Client: A tryptophan sits on a helix of my target, a DUF1492 domain-containing protein, where I want a minibinder to bind.

Target: MIDYKRICIDELKCHSYKLRSLESLPEEIRRYNEQMDGIRSATSDATPVKGGGCGREDHLINAISRRDALSANLAVVKWQTSQVEKGLACLTGKQRRILELFYIRREYGYIQRLCQEFNESERQIYYDKDEALRRYALCRYGLTEL

Starting binder: SRSIILQSFLIGPRRFGRDFKEHLDALSEATKREILRQLAAKAKQYIKELDSPEEKRRLARAVRDIFRENFG

Structure prediction before any mutation:
């Protein structure tokens, strides 16, 4: 049996990294587009060159391939983060806050902060966290036995 | 990429393929092809790492169903 709790925890832990990559990937794609423009400009100005392989053509093919791989990665990460946000949208504000501090944006002292914020014992915070994970998994994955 | 494969295992091949296909159809054909190429490569690698023959067969079937939904 697949452990849905571990899977949900792992994807929540990765969510912040994926959100960060959404900020950086467009710039990396832009840099490859600029590299491709530079190669095309140099080719249009240059005397034809023959060799065992066209070095400039190989550079262009490499840049296109890397740009396409980054575009694919960006599209997948956008989809993955939107799916996590759909699962989080099913939660109450308290439940979302608990999962955010436990897994997405953990900071020093997060358990004590949650205890203070919700006026609950540490044991109660852990129980509320497990319920939040159960609801997240139900919404995200459609599990009927939560 | 491993999470996509694992999500298909959890959700079921038909539901995962439908949701993911809607996302793919919003993308250019070049990007869609590259995503599916990378998914196939990652799925083969991940399947080799599984210990259970039953889990290998289940995941391989889920991956085939995703490809069938997207390419016929």
């Amino acid at each position: 049996m697949i452990d849905y709790k571990r899977i949900c925890i792992d994807e929540l832990k990765c969510h912040s990294y994926k959100l960060r990559s959404l900020e950086s990937l467009p710039e990396e794609i832009r840099r490859y587009n600029e590299q491709m423009d530079g190669i095309r400009s140099a080719t249009s100005d240059a005397t034809p060159v023959k060799g065992g392989g066209c070095g400039r053509e190989d550079h262009l093919i490499n840049a296109i391939s890397r740009r396409d791989a980054l575009s694919a990665n960006l599209a997948v990460v956008k989809w993955q983060t939107s799916q996590v946000e759909k699962g989080l949208a099913c939660l109450t504000g308290k439940q979302r806050r608990i999962l955010e501090l436990f897994y997405i944006r953990r900071e020093y002292g997060y358990i004590q902060r949650l205890c203070q914020e919700f006026n609950e014992s540490e044991r109660q915070i852990y129980y509320d966290k497990d319920e939040a994970l159960r609801r997240y998994a139900l919404c995200r994955y459609g599990l009927t036995e939560l | 990429s491993r999470s996509i494969i694992l999500q298909s295992f959890l959700i079921g091949p038909r539901r995962f393929g439908r949701d993911f296909k809607e996302h793919l159809d919003a993308l250019s054909e070049a990007t869609k092809r590259e995503i599916l190429r990378q998914l196939a490569a990652k799925a083969k690698q991940y399947i080799k790492e599984l210990d259970s023959p039953e889990e290998k067969r289940r995941l391989a079937r889920a991956v085939r169903d995703i490809f069938r939904e997207n390419f016929g």

Consultant: Every structure and binding effect here is computed, not measured. Each round is compared with the reference, the best design so far.

Client: Should p.Ile11Leu/p.His23Met be considered a gain-of-binding variant?

Consultant: Yes, the predicted gain is large, making this the reference. The starting binder has no reliable pose. Now Leu11, on its first helix, nestles among target Ile2, Tyr4, Ile7, Tyr141 and Leu143, while Met23, on its second, meets target Trp79. Greasy side chains plausibly suit both patches.

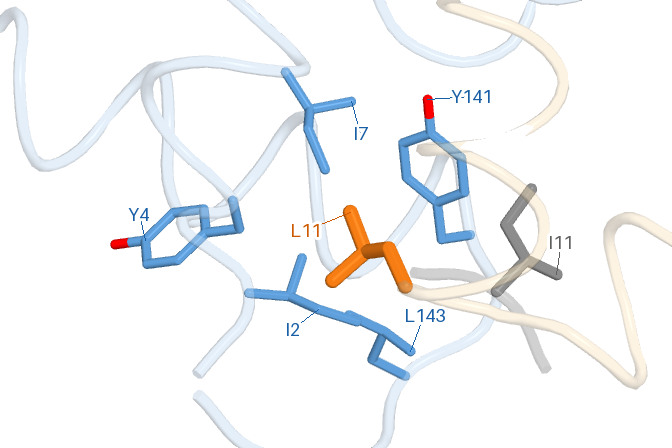
p.Ile11Leu by target Ile2, Tyr4, Ile7, Tyr141 and Leu143, old binder overlaid on the new pose (old side chain gray, new orange, target blue). Here and below, any dashes link polar atoms that lie close in one sampled model; the text follows the consensus of the predictions, so the two can differ.

Client: Does p.Arg15Gly/p.Phe20Leu bind more tightly or more loosely?

Consultant: Much more loosely, by prediction, with no dependable pose. In the reference, second-helix Arg15 lies against target Tyr141 and Gly142, and Phe20 against target Trp79. Losing a long side chain and an aromatic ring may undermine both contacts.

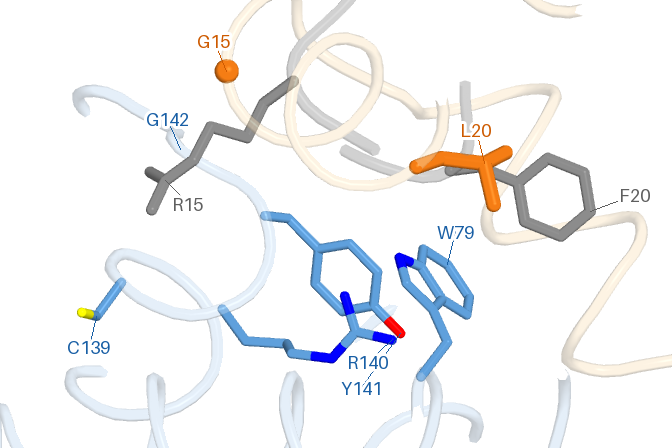
p.Arg15Gly/p.Phe20Leu near target Trp79, Tyr141 and Gly142.

Client: True or false: p.Ser1Asn/p.Gln7Met/p.Leu11Val would boost affinity.

Consultant: False; predicted affinity falls steeply. Val11 keeps target Tyr4 and Tyr141 but loses Ile2, Ile7 and Leu143, perhaps for lack of reach. Met7 still touches target Ile7, and the binder's first residue loses a marginal contact. Binder Ser8's hydrogen bond to target Tyr141 also disappears.

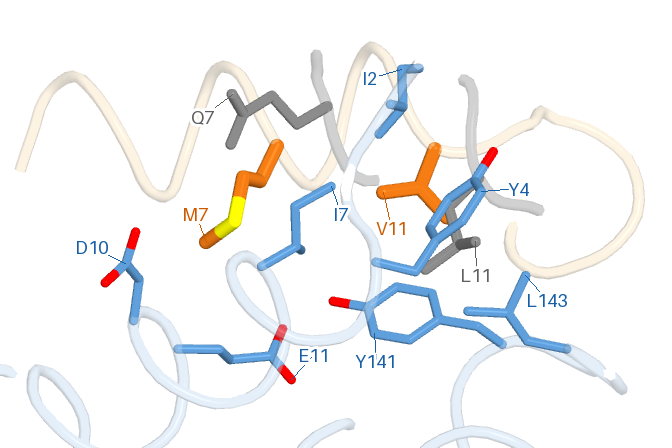
p.Gln7Met/p.Leu11Val near target Ile2, Tyr4, Ile7, Tyr141 and Leu143.

Client: Is p.Ile4Leu/p.Thr31Ile a gain-of-binding variant?

Consultant: Yes, it is predicted to gain binding and becomes the reference. First-helix Leu4 keeps isoleucine's target partners, Asp10, Glu11 and Cys14. On the third helix, Ile31 adds target Asp68 and Ala72 to threonine's Ser71. Broader packing may help, though neither substitution is tested alone.

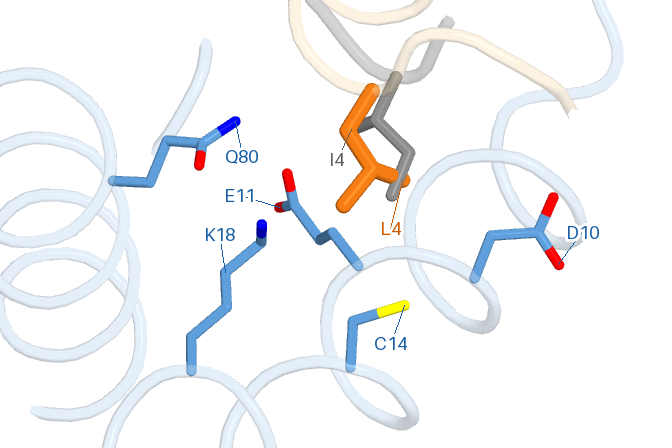
p.Ile4Leu near target Asp10, Glu11 and Cys14.

Client: Tighter or looser with p.Arg15Met/p.Arg58Phe?

Consultant: Far looser, the predictions say. Met15 only grazes target Trp79, Arg140 and Tyr141, and fourth-helix Phe58 loses arginine's contact with target Ile2. The binder shifts, pulling Leu4 off target Glu11 and Cys14. Methionine offers length, but perhaps arginine's charged tip matters too.

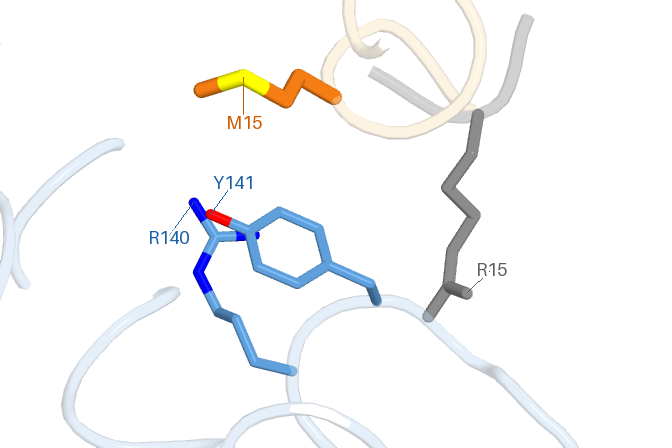
p.Arg15Met near target Arg140 and Tyr141, old binder overlaid on the new pose.

Client: True or false: p.Arg15Leu/p.Phe16Tyr would raise affinity.

Consultant: False; modelled affinity drops sharply. Leu15 holds target Tyr141 but loses Gly142. Next door, Tyr16 keeps target Trp79 but gives up Arg140 and Tyr141, and the pose moves. The added hydroxyl may be hard to accommodate.

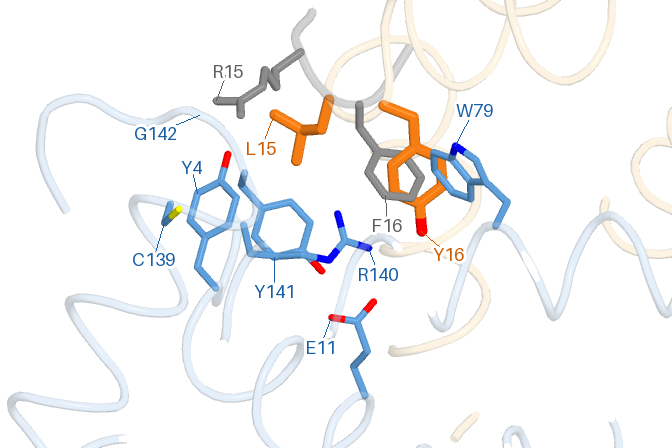
p.Arg15Leu/p.Phe16Tyr near target Trp79, Arg140, Tyr141 and Gly142.

Client: Does p.Leu11Ile/p.Glu34Lys count as a gain of binding?

Consultant: No, it is predicted to lose binding. Third-helix Lys34 adds target Asp68 to glutamate's Ala69 and Ala72, but Ile11 loses target Leu143. Branching nearer the backbone may fit that cluster less well.

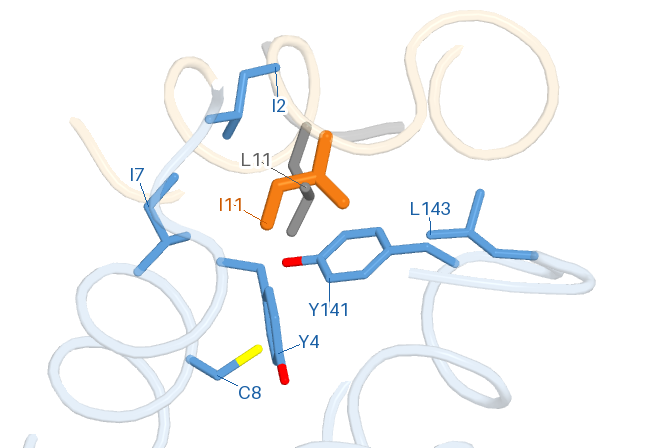
p.Leu11Ile near target Tyr4, Ile7, Tyr141 and Leu143.

Client: Would p.Ile5His/p.Phe16Trp/p.Met23Val tighten or loosen binding?

Consultant: Loosen it greatly, in the model, leaving no trustworthy pose. Binder Ile5 brushes target Val76 and Gln80 in the reference, while Phe16 and Met23 both touch target Trp79. A bigger ring and a shorter side chain could upset that packing.

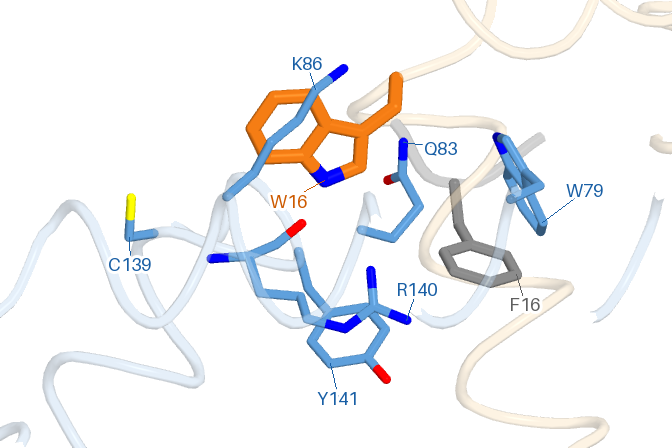
p.Phe16Trp near target Trp79, Arg140 and Tyr141, variant overlaid on the earlier pose.

Client: True or false: p.Phe16Trp/p.Ile31Gly would improve affinity.

Consultant: False; expected affinity plunges, and the pose is again uncertain. Tryptophan may crowd phenylalanine's place by target Trp79, Arg140 and Tyr141. Glycine removes the side chain covering target Asp68, Ser71 and Ala72, and tends to destabilize helices.

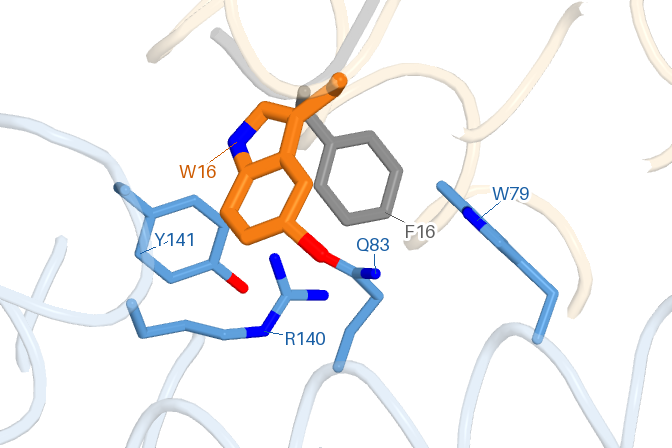
p.Phe16Trp near target Trp79, Arg140 and Tyr141.

Client: Should p.Leu11Thr/p.Gly12Phe/p.Phe20Ser be classed as gain-of-binding?

Consultant: No, the predicted loss is large, with no convincing pose. Small polar residues replace the hydrophobes facing target Tyr141's cluster and Trp79. Meanwhile, a bulky ring replaces the loop glycine that skims target Tyr141 and Leu143. Any of these could be responsible.

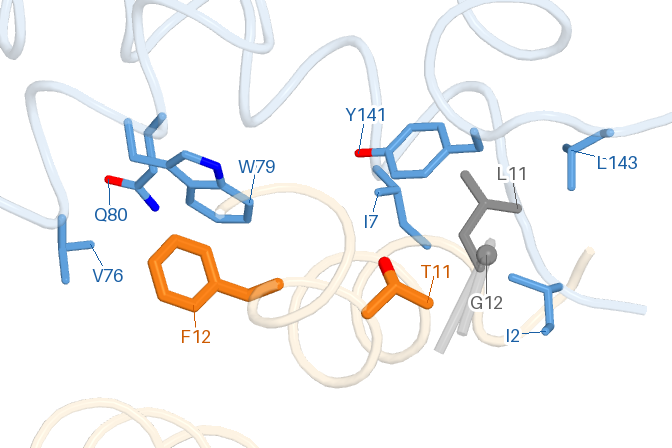
p.Leu11Thr/p.Gly12Phe near target Ile2, Ile7, Tyr141 and Leu143, variant overlaid on the earlier pose.

Client: Does p.Gly12Ala/p.Ile35Val/p.Arg58Ile bind more tightly or more loosely?

Consultant: More tightly, by prediction, so it becomes the reference. Ala12 rests on target Tyr141, its methyl perhaps filling a small gap. Third-helix Val35 retains target Ala72 and Val76. The gain comes even though position 58 leaves target Ile2, binder Arg15 leaves target Gly142, and binder Phe16 leaves target Arg140.

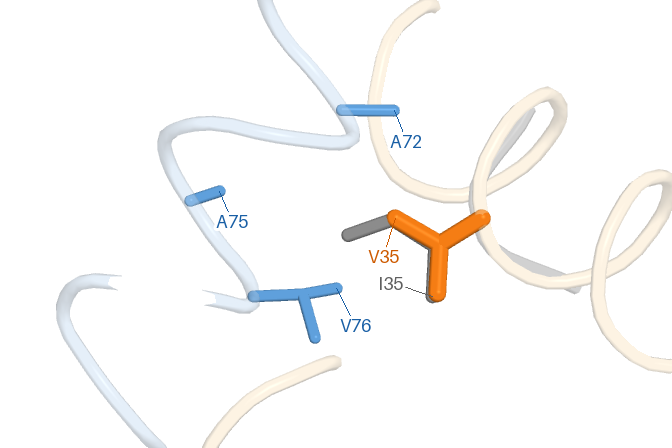
p.Ile35Val near target Ala72, Ala75 and Val76.

Client: True or false: p.Leu4Ile/p.Leu11Ile would boost affinity.

Consultant: False; computed affinity goes down, despite new contacts elsewhere. Ile4 loses target Asp10, and Ile11 again misses target Leu143. Since these side chains are isomers, shape seems to matter beyond greasiness.

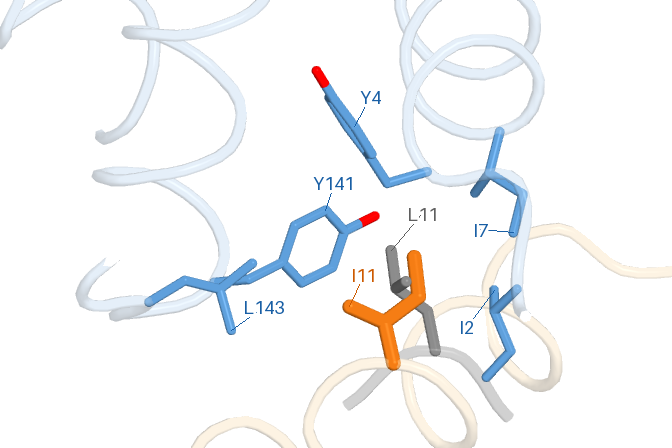
p.Leu11Ile near target Ile2, Tyr4, Ile7, Tyr141 and Leu143.

Client: Is p.Leu4Phe/p.Leu27Phe a gain-of-binding variant?

Consultant: No, it suffers a large predicted loss. Phe4 keeps target Asp10 and Cys14 but drops Glu11, while loop residue Phe27 firms up a faint contact with target Ala75. Rigid rings may fit poorly, but the contacts hardly explain so large an effect.

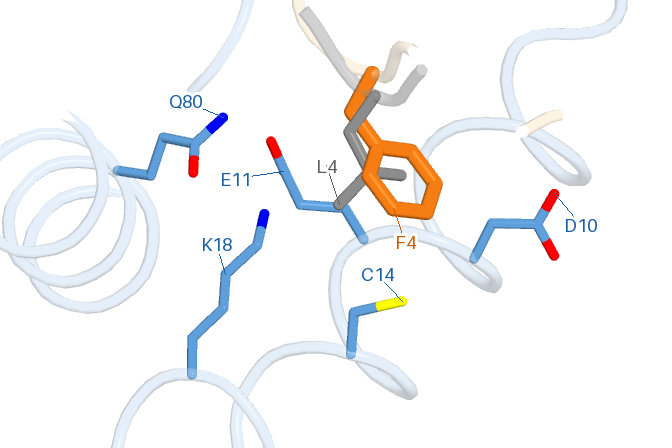
p.Leu4Phe near target Asp10, Glu11 and Cys14.

Client: Tighter or looser with p.Leu11Gln/p.Arg15Lys?

Consultant: Much looser, as modelled. Polar Gln11 keeps only target Ile2 and Ile7. In the reference, Arg15 hydrogen-bonds to target Cys139's backbone and leans on Tyr141; Lys15 loses the bond and scarcely touches either. Positive charge alone seems insufficient there.

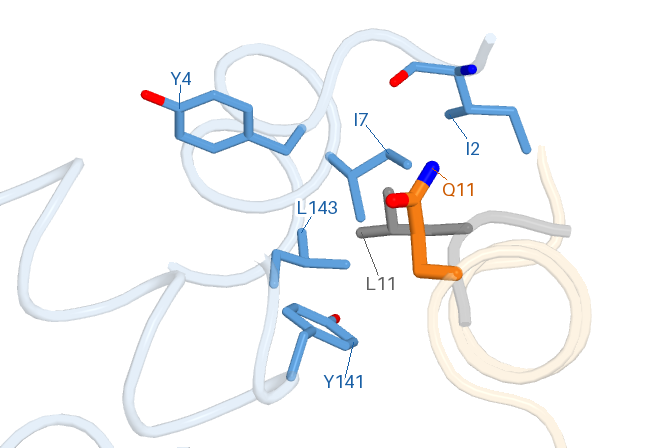
p.Leu11Gln near target Ile2, Tyr4, Ile7, Tyr141 and Leu143.

Client: True or false: p.Ala12Trp/p.Phe16Tyr would raise affinity.

Consultant: False; predicted affinity falls a long way. Trp12 loses alanine's contact with target Tyr141, possibly for lack of room, while Tyr16 stays on target Trp79. The binder shifts and forms new polar contacts, but its Leu4 leaves target Glu11 and Cys14, and its Ser8 loses the hydrogen bond to target Tyr141.

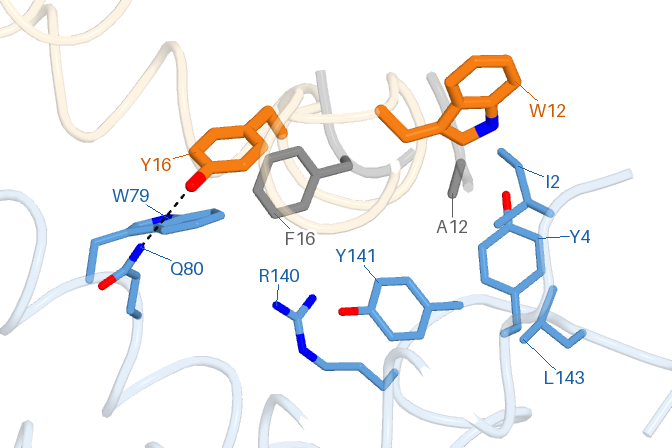
p.Ala12Trp/p.Phe16Tyr near target Trp79 and Tyr141.

Client: Should p.Ser3Asn/p.Leu6Met be considered gain-of-binding?

Consultant: Yes, it gains predicted binding and becomes the reference. Neither position, in the opening loop and first helix respectively, steadily touches the target before or after, and binder Leu10 loses target Ile2. The contacts do not explain this gain.

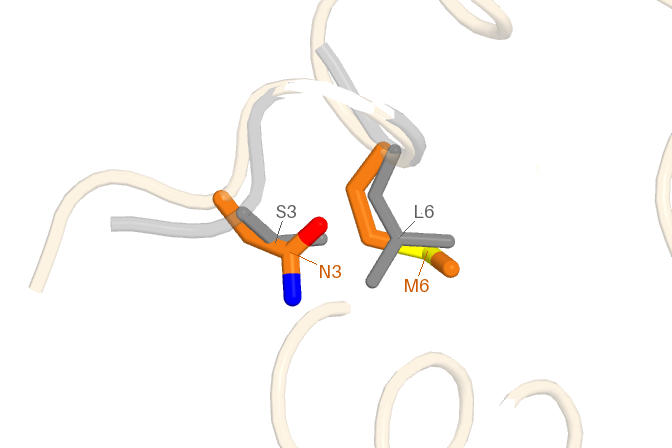
p.Ser3Asn/p.Leu6Met, with no target residue close enough to draw.

Client: Which design is best overall?

Consultant: That one, predicted to bind far better than the start, with a confidently modelled interface: SRNLIMQSFLLAPRRFGRDFKEMLDALSEAIKREVLRQLAAKAKQYIKELDSPEEKRILARAVRDIFRENFG

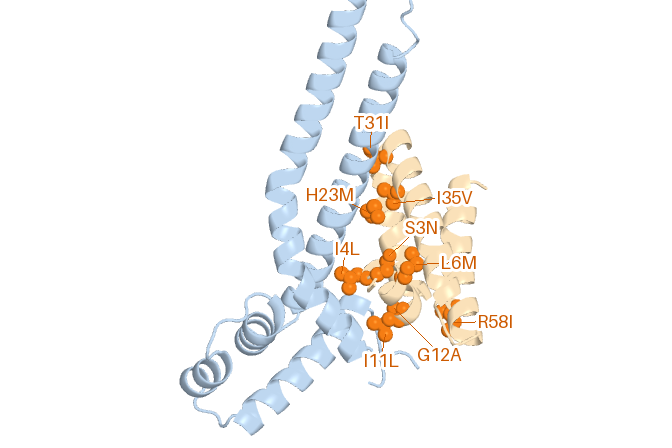
The final complex, target pale blue and binder pale orange, with side chains that differ from the start as orange spheres.

Client: What does this target want from a binder?

Consultant: The predictions favor hydrophobic packing around its Tyr141 and Trp79, although substitutions always come in groups, so individual preferences are inferred. Around target Tyr141, they favor binder Leu11 for reach, a small Ala12, Ser8 for its hydrogen bond, and Arg15 bonding to target Cys139's backbone. Against target Trp79, they favor binder Phe16, Phe20 and Met23.

On the flanks, binder Leu4 covers target Asp10, Glu11 and Cys14, Arg2 forms a salt bridge with target Asp10, and Ile31 and Val35 pack around target Ala72.

The predictions argue against polar or beta-branched residues at binder position 11, bulky rings at 4 and 12, anything larger than phenylalanine at 16, shrinking 20, 23 or 31, and replacing Arg15.